The binder covers a largely helical surface of a SycD/LcrH family type III secretion chaperone from Sutterellaceae, along with a leucine-rich stretch near the chaperone's N-terminus. The starting binder is a 94-residue helical miniprotein. None of these binders has been made or assayed, so all structures and effects on binding are predictions.

Target: MAQEGSLLLSNEQLRQLIAGLMDGQTVARVTGVSDETLESMYALAHGLYTSGSHHDAQVVFQALCVYNPNDYRFWMGLAGSRQALEQYAAAIDAYQMAAVSTQLSTPEPFLFAARCLLKLGRKDDAVIAIKALLKLGDSADPRHTEIHNKAKALLALLEKED

Starting binder: MSLKELVREKLEEFMEKNKDDEDYDEELDEEILDLVDKIFDEFDDEDDEEEAFFLLAKVLGVIYVKSGGKKSGGNRDIRKFIFFLIMIYLERRR

Predicted starting complex, target first:
């Protein structure tokens, strides 16, 4: 009991988490969970999501995010599951971590986050997110260009509604 | 100013604004600032500051996710810190 700080981890657990992430040693690798096991869990979560079992998909994606917080797919799956459950604020949190997982190198999570902000009635925040995502990514990557084009179209629509 | 100094300065400003909140947790604030120092002090090179920054965000994200969304004094503020870190980074890139 006295070993846990307000961050819900003991000081030793926290040091281990920091050191592990610095060395690329995810919780999965430290605990012996194989990459194949993580891929099987991902396939399960994805199948649950596509079958409409969004609450169960969220549970599995959440575990995947703990096992390997560096995997973009896991955070996007968690966010998508939360969005399907109409938990828009929680989905935005997970989209933010998806962006973090790529060192903010891809604009895609911010487009989804902007859509969630619109569902919450937070138009000004959505515009801020869209403008920010247009500064991210690689213009030579057609996946990023596609996201930018969608963001520009959305921005134009939002500015016309003024 | 260094990314560490910017992060600390902005977090301290954020924490000061929230001191009057009903769920304010001074111990959490001190632990967050200590975490910033621990993480950035693991890196010796100015070019590693972005690596330290994203490590900090990932550590907070893992703590957030392990809570499972359960209410506790600490977990209410972690979402706000992660969001705040992202905004700090985006403003620096302007």
């Amino acid at each position: 009991m006295a070993q846990e700080g307000s961050l819900l981890l003991s000081n030793e657990q926290l040091r281990q988490l920091i050191a592990g992430l610095m060395d690329g040693q995810t919780v999965a690798r430290v605990t012996g969970v194989s990459d194949e096991t993580l891929e099987s869990m991902y396939a399960l979560a994805h199948g649950l999501y596509t079958s409409g079992s969004h609450h169960d998909a969220q549970v599995v994606f959440q575990a995947l995010c703990v096992y390997n917080p560096n995997d973009y797919r896991f955070w996007m799956g968690l966010a998508g599951s939360r969005q399907a459950l109409e938990q828009y604020a929680a989905a935005i949190d997970a989209y933010q971590m998806a962006a973090v997982s790529t060192q903010l190198s891809t604009p895609e999570p911010f487009l989804f986050a902007a859509r969630c902000l619109l569902k919450l009635g937070r138009k000004d925040d959505a515009v801020i997110a869209i403008k920010a995502l247009l500064k991210l990514g690689d213009s030579a990557d057609p996946r990023h260009t596609e996201i930018h084009n969608k963001a520009k179209a959305l921005l134009a629509l939002l500015e016309k509604e003024d | 100013m260094s990314l560490k100094e910017l992060v600390r300065e902005k977090l301290e400003e954020f924490m000061e604004k929230n001191k009057d909140d009903e769920d304010y947790d001074e111990e959490l604030d001190e632990e967050i600032l200590d975490l910033v120092d621990k993480i950035f002090d693991e890196f010796d090179d100015e070019d590693d500051e972005e690596e330290a920054f994203f490590l900090l965000a990932k550590v907070l994200g893992v703590i957030y996710v392990k809570s499972g969304g359960k209410k506790s004094g600490g977990n209410r503020d972690i979402r706000k810190f992660i969001f705040f870190l992202i905004m700090i980074y985006l403003e620096r890139r302007r």

Each design edits the template, meaning the best binder so far, and is compared with it. Residues belong to the binder unless identified as the target's.

## Design 1: G74K and L90I

With G74K and L90I, both in helix 4, the modelled interface improves. I90 keeps the leucine's contact with target L136 and also reaches target K135, while K74, like the glycine, only grazes the target's N-terminal loop. The branched isoleucine may fit its site better, but neither edit is tested alone. Both enter the template.

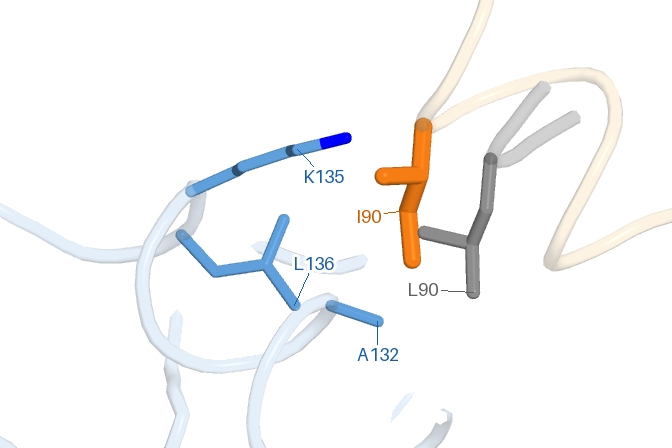
L90I beside target A132, K135 and L136, with the old side chain gray, the new one orange and target residues blue. Each close-up shows one of several predicted models, with close polar atoms joined by dashes; the discussion ignores those that don't recur across predictions.

## Design 2: L28I and L55Y

L28I and L55Y come out behind in the prediction. In helix 2, I28 largely gives up the leucine's packing against target L7. In helix 3, Y55 still lies against target L21 and M22 and adds hydrogen bonds to their backbone. These evidently do not offset the cost, whether it comes from looser packing at 28 or extra bulk at 55.

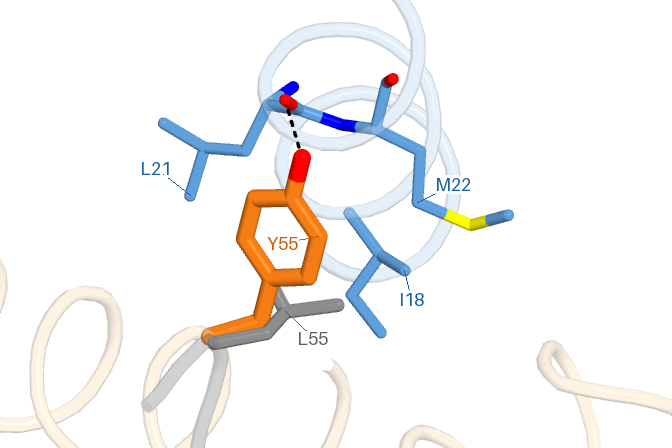
L55Y with target I18, L21 and M22.

## Design 3: V59F and G61W

After V59F and G61W in helix 3, the modelled interface deteriorates sharply, and the binder cannot be placed reliably. In the template, V59 rests on target L17 and G61 lies close to target W75 and M97. Large rings may not fit on this closely apposed helix face.

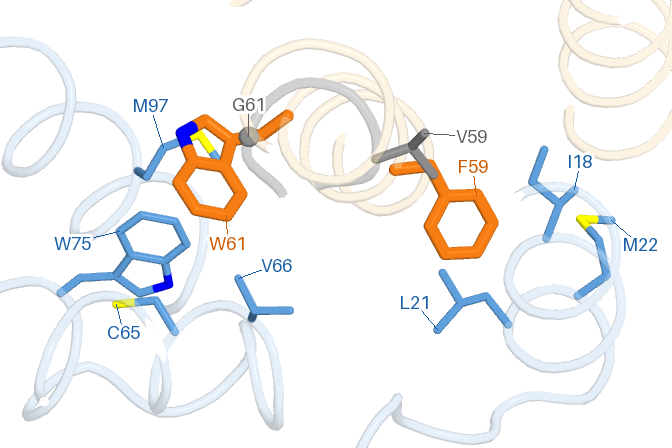
G61W and V59F among target I18, L21, M22, V66, W75 and M97.

## Design 4: K66A

K66A leaves the prediction essentially level. The helix 3 lysine lies against target L9 and V66, whereas alanine only brushes the latter, and V59 also loses target L17. The lysine's packing seems to contribute little here. The template retains K66.

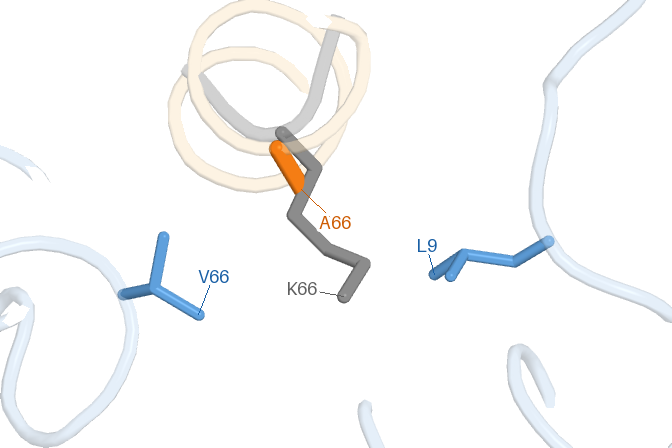
K66A next to target L9 and V66.

## Design 5: L55W and K74Y

The pair L55W and K74Y comes out far behind in the prediction. W55 meets the same target residues as leucine, L21 and M22. Y74 gains contact with target L7, while L28 loses it. The tyrosine may displace a useful contact, or the tryptophan may be too large; the pair does not distinguish these.

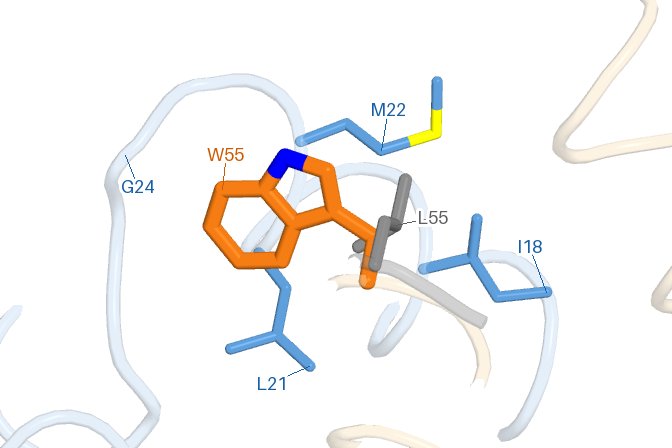
L55W with target I18, L21, M22 and G24.

## Design 6: G68Y

G68Y improves the modelled interface. The glycine, in the loop after helix 3, only skims target Q62, whereas tyrosine extends to target R82 and A90. Its ring probably covers surface that was left bare, and aromatic rings pack well against arginine. Elsewhere, E31 and K74 gain hydrogen bonds to the backbone of the target's N-terminal loop. Y68 joins the template.

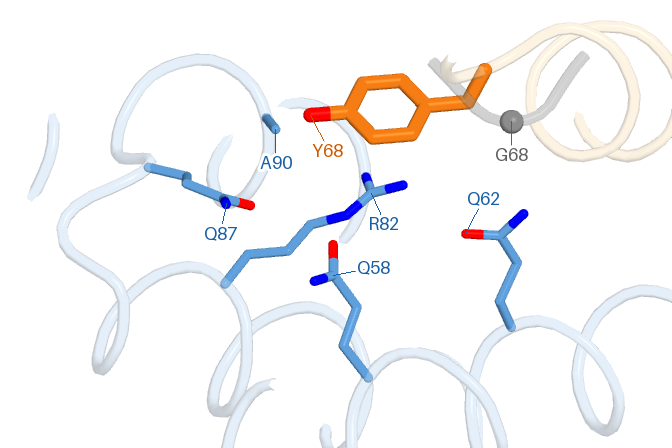
G68Y near target Q58, Q62, R82, Q87 and A90.

## Design 7: L28F

The prediction is about the same with L28F. The side chain exchanges target L7 for target S6, and K74 loses its hydrogen bond to that serine's backbone. The ring appears to be accommodated without net benefit, and the template stays as it is.

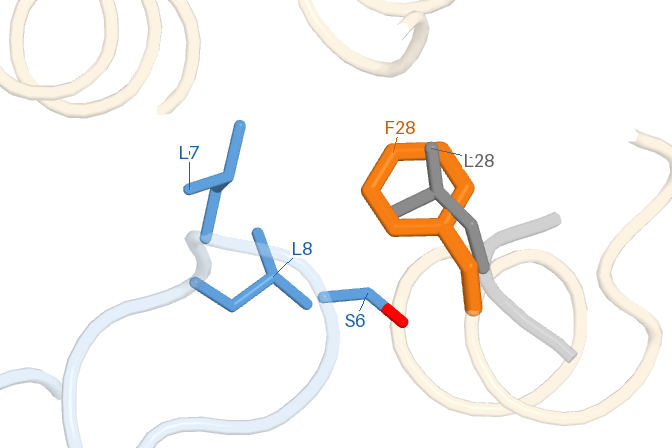
L28F beside target S6, L7 and L8.

## Design 8: K58F and Y89R

K58F with Y89R falls far behind in the prediction, and no dependable binding geometry emerges. In the template, K58 in helix 3 hydrogen-bonds to target N70, and Y89 in helix 4 leans on target L104. Phenylalanine cannot form that bond, and arginine brings charge to a nonpolar contact. Either mismatch could be responsible.

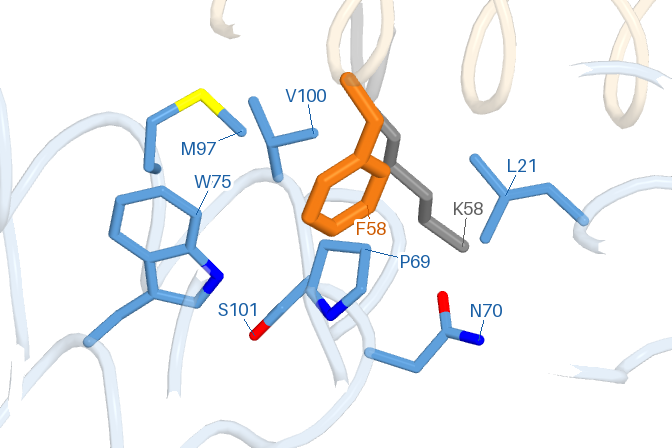
K58F, laid onto the earlier design's pose, with target L21, P69, N70, W75 and M97.

## Design 9: I90Y

On introducing I90Y, the modelled interface deteriorates. Tyrosine packs against target A132 and K135 and hydrogen-bonds to the lysine, but it leaves target L136, which both leucine and isoleucine touch. K74 also loses its bond to target S6. Aliphatic contact with the target leucine may be worth more than the new polar interaction.

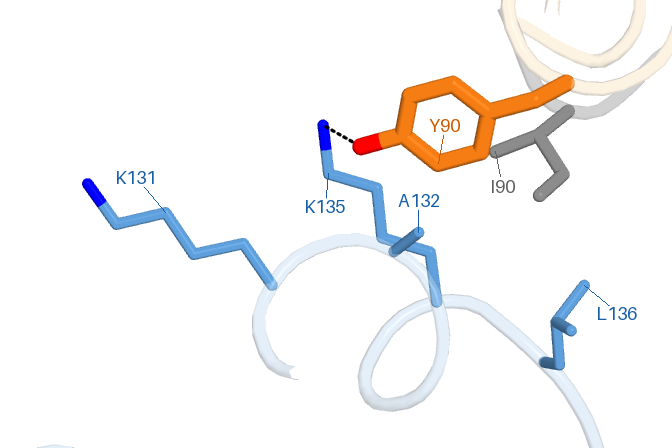
I90Y with target K131, A132, K135 and L136.

## Design 10: E42G and G61R

E42G and G61R together cause the modelled interface to deteriorate markedly. Glycine removes the helix 2 contact with target M22. R61 hydrogen-bonds to target N70 and the backbone of target P69, and lies against target W75, M97, V100 and S101. Meanwhile, K58 loses its packing on target N70, and V59 its packing on target L17. Burying a bulky, charged group may cost more than these new contacts return, although the glycine could also weaken helix 2.

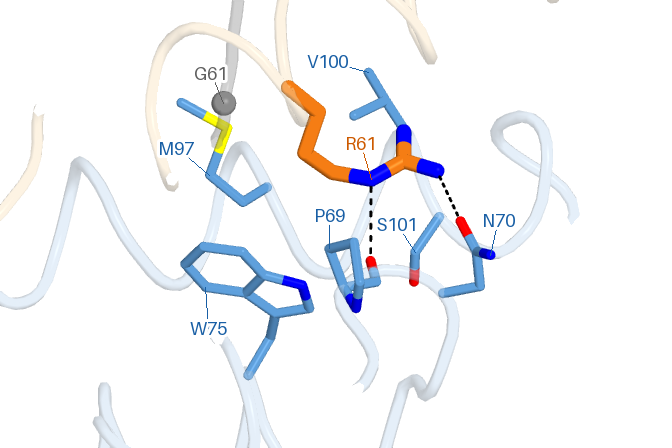
G61R among target P69, N70, W75, M97, V100 and S101.

## Design 11: V59Y and I86L

In the prediction, V59Y with I86L comes out far behind. Y59 still touches target L17, and L86 in helix 4 keeps the isoleucine's target partners, Q96, V100, L104 and F110. However, E31 loses target L7 and L55 loses target M22. Bulk at 59 may shift the binder, consistent with design 3, but a cost from L86 cannot be excluded.

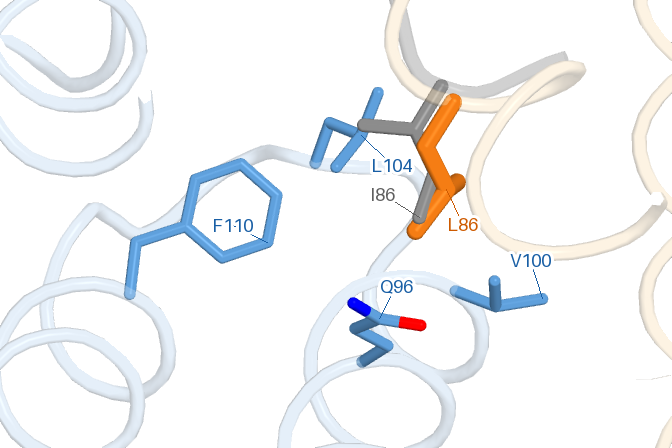
I86L with target Q96, V100, L104 and F110.

## Design 12: F54V and I86E

With F54V and I86E, the modelled interface deteriorates severely, leaving the binder's placement uncertain. In the template, F54 in helix 3 covers target Q103 and L104, next to the mostly hydrophobic patch held by I86. Valine has less reach, and glutamate would put a carboxylate into that patch, so both plausibly contribute.

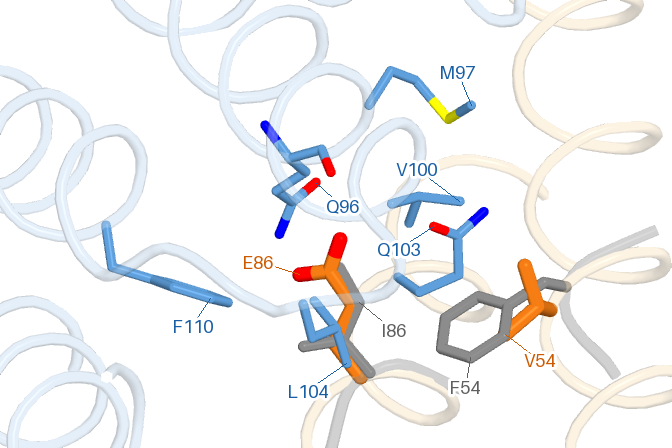
I86E and F54V near target Q96, V100, Q103, L104 and F110.

## Design 13: L28F and F83H

L28F combined with F83H comes out ahead in the prediction. F28 now packs against target L7, as leucine does, and H83 in helix 4 is as marginal to target Q96 as phenylalanine. E27, I32 and K66 gain contacts with target S6, L7 and L8, respectively, while I63 loses target L9, and E31 and V65 lose hydrogen bonds. Since L28F alone is neutral on this template, the gain seems to need H83, alone or with F28, though its contacts do not explain why. Both edits are carried forward.

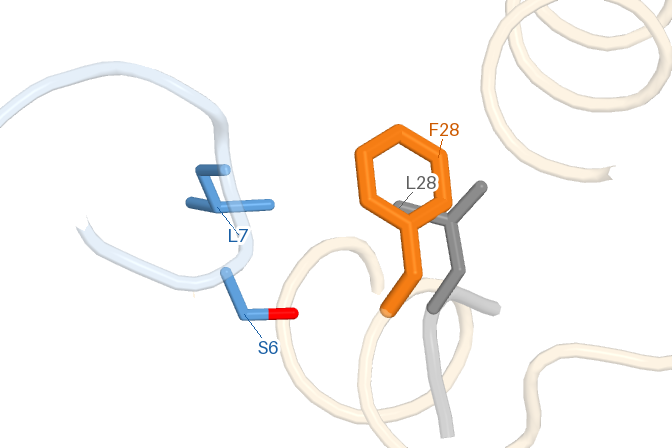
L28F beside target S6 and L7.

## Design 14: F28Y and I63M

The modelled interface deteriorates with F28Y and I63M. Both positions keep target L7, and M63 in helix 3 also reaches target L9. However, E27 loses target S6, and K66 and K74 lose target L8. The added hydroxyl or the longer methionine may unsettle the target's N-terminal loop.

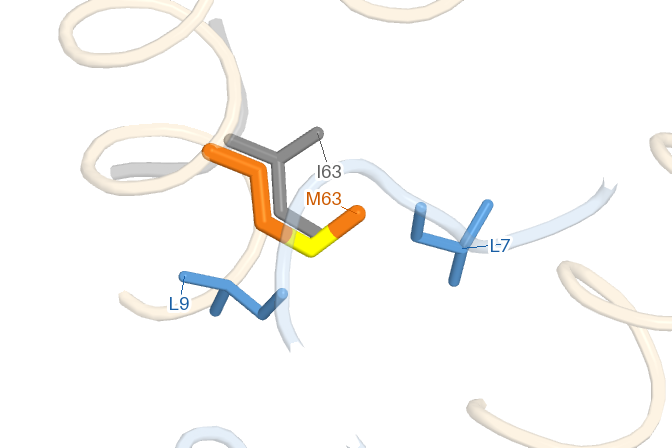
I63M with target L7 and L9.

## Design 15: A57S

A57S comes out behind in the prediction. Both side chains touch target V100 from helix 3, but serine offers a hydroxyl to a nonpolar neighbour and favors helices less, either of which may explain the result. The more distant contacts of E27, K66 and K74 with target S6 and L8 also lapse.

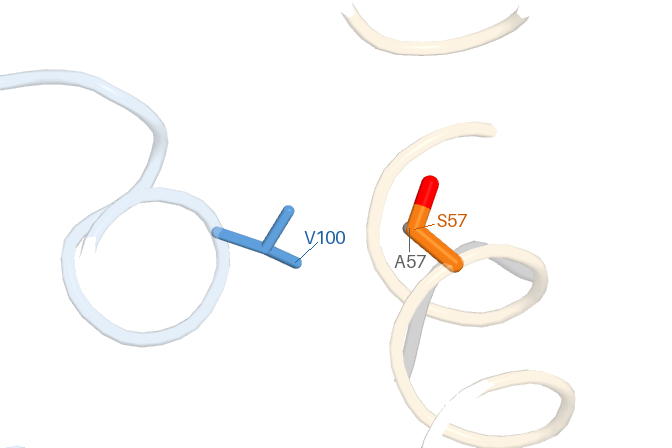
A57S against target V100.

## Design 16: K66M and S67H

Under K66M and S67H, the modelled interface deteriorates. M66 keeps target L9 but trades target L8 for target V66. Where serine only grazes target L8, H67 packs against it and hydrogen-bonds to the backbone of target S6 and L7. E27 and K74 lose contacts with this loop, so the new interactions may simply displace existing ones.

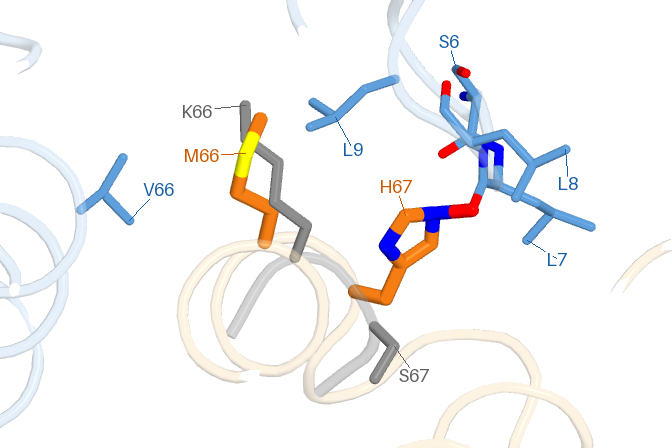
K66M and S67H with target S6, L7, L8, L9 and V66.

## Design 17: E27V

E27V puts the design behind in the prediction. The helix 2 glutamate touches target S6, whereas valine makes no persistent target contact. K74 gains packing on that serine, but K66 loses target L8. A short, branched hydrophobe probably suits this peripheral helical position poorly.

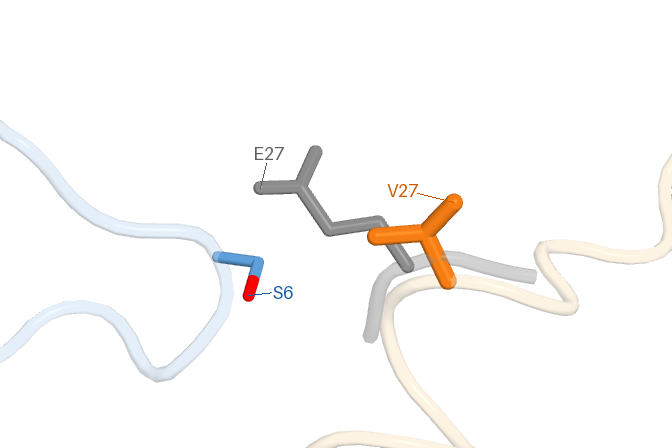
E27V near target S6.

## The resulting binder

Design 13 is the best overall, carrying L28F, G68Y, G74K, F83H and L90I. It comes out far ahead of the starting binder in the prediction, and its interface is modelled with confidence.

Final binder: MSLKELVREKLEEFMEKNKDDEDYDEEFDEEILDLVDKIFDEFDDEDDEEEAFFLLAKVLGVIYVKSYGKKSGKNRDIRKFIHFLIMIYIERRR

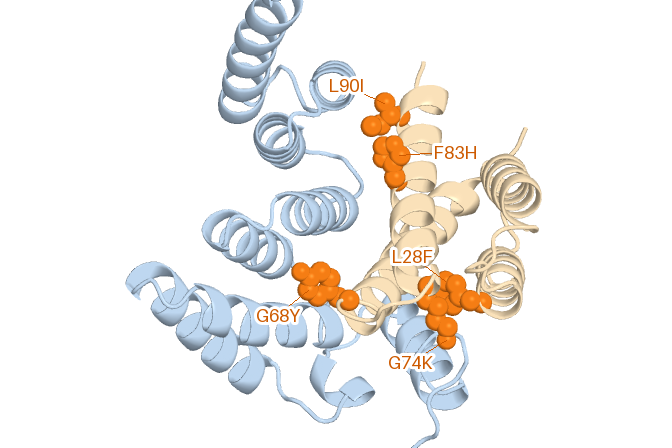
The whole final complex, with the target pale blue, the binder pale orange and side chains that differ from the start as orange spheres.

The predictions favor a hydrophobic centre built from closely fitting side chains. L35, I39, F43, L55, V59 and V62 cover the target patch of L14, L17, I18, L21 and M22, while F54, A57, I82, I86 and Y89 cover target M97, V100, L104 and F110. Polar anchors accompany them: K58 bonds to target N70, Y64 to target R82 and D93, and R79 forms a salt bridge with target D93.

At the edges, the predictions favor tyrosine at 68 against target R82 and A90, an aliphatic residue at 90 against target L136, and glutamate at 27. Leucine or phenylalanine serves at 28, near target L7. K74 and H83 belong to improved designs, but neither is tested alone.

Single edits argue against serine at 57, tyrosine at 90 and valine at 27. Paired edits suggest, less directly, avoiding bulk at 55, 59 and 61, charge at 86 and 89, and loss of the side chains that anchor positions 54 and 58. Extra hydrogen bonds do not reliably improve predicted binding to this target, particularly when they come at the expense of existing packing.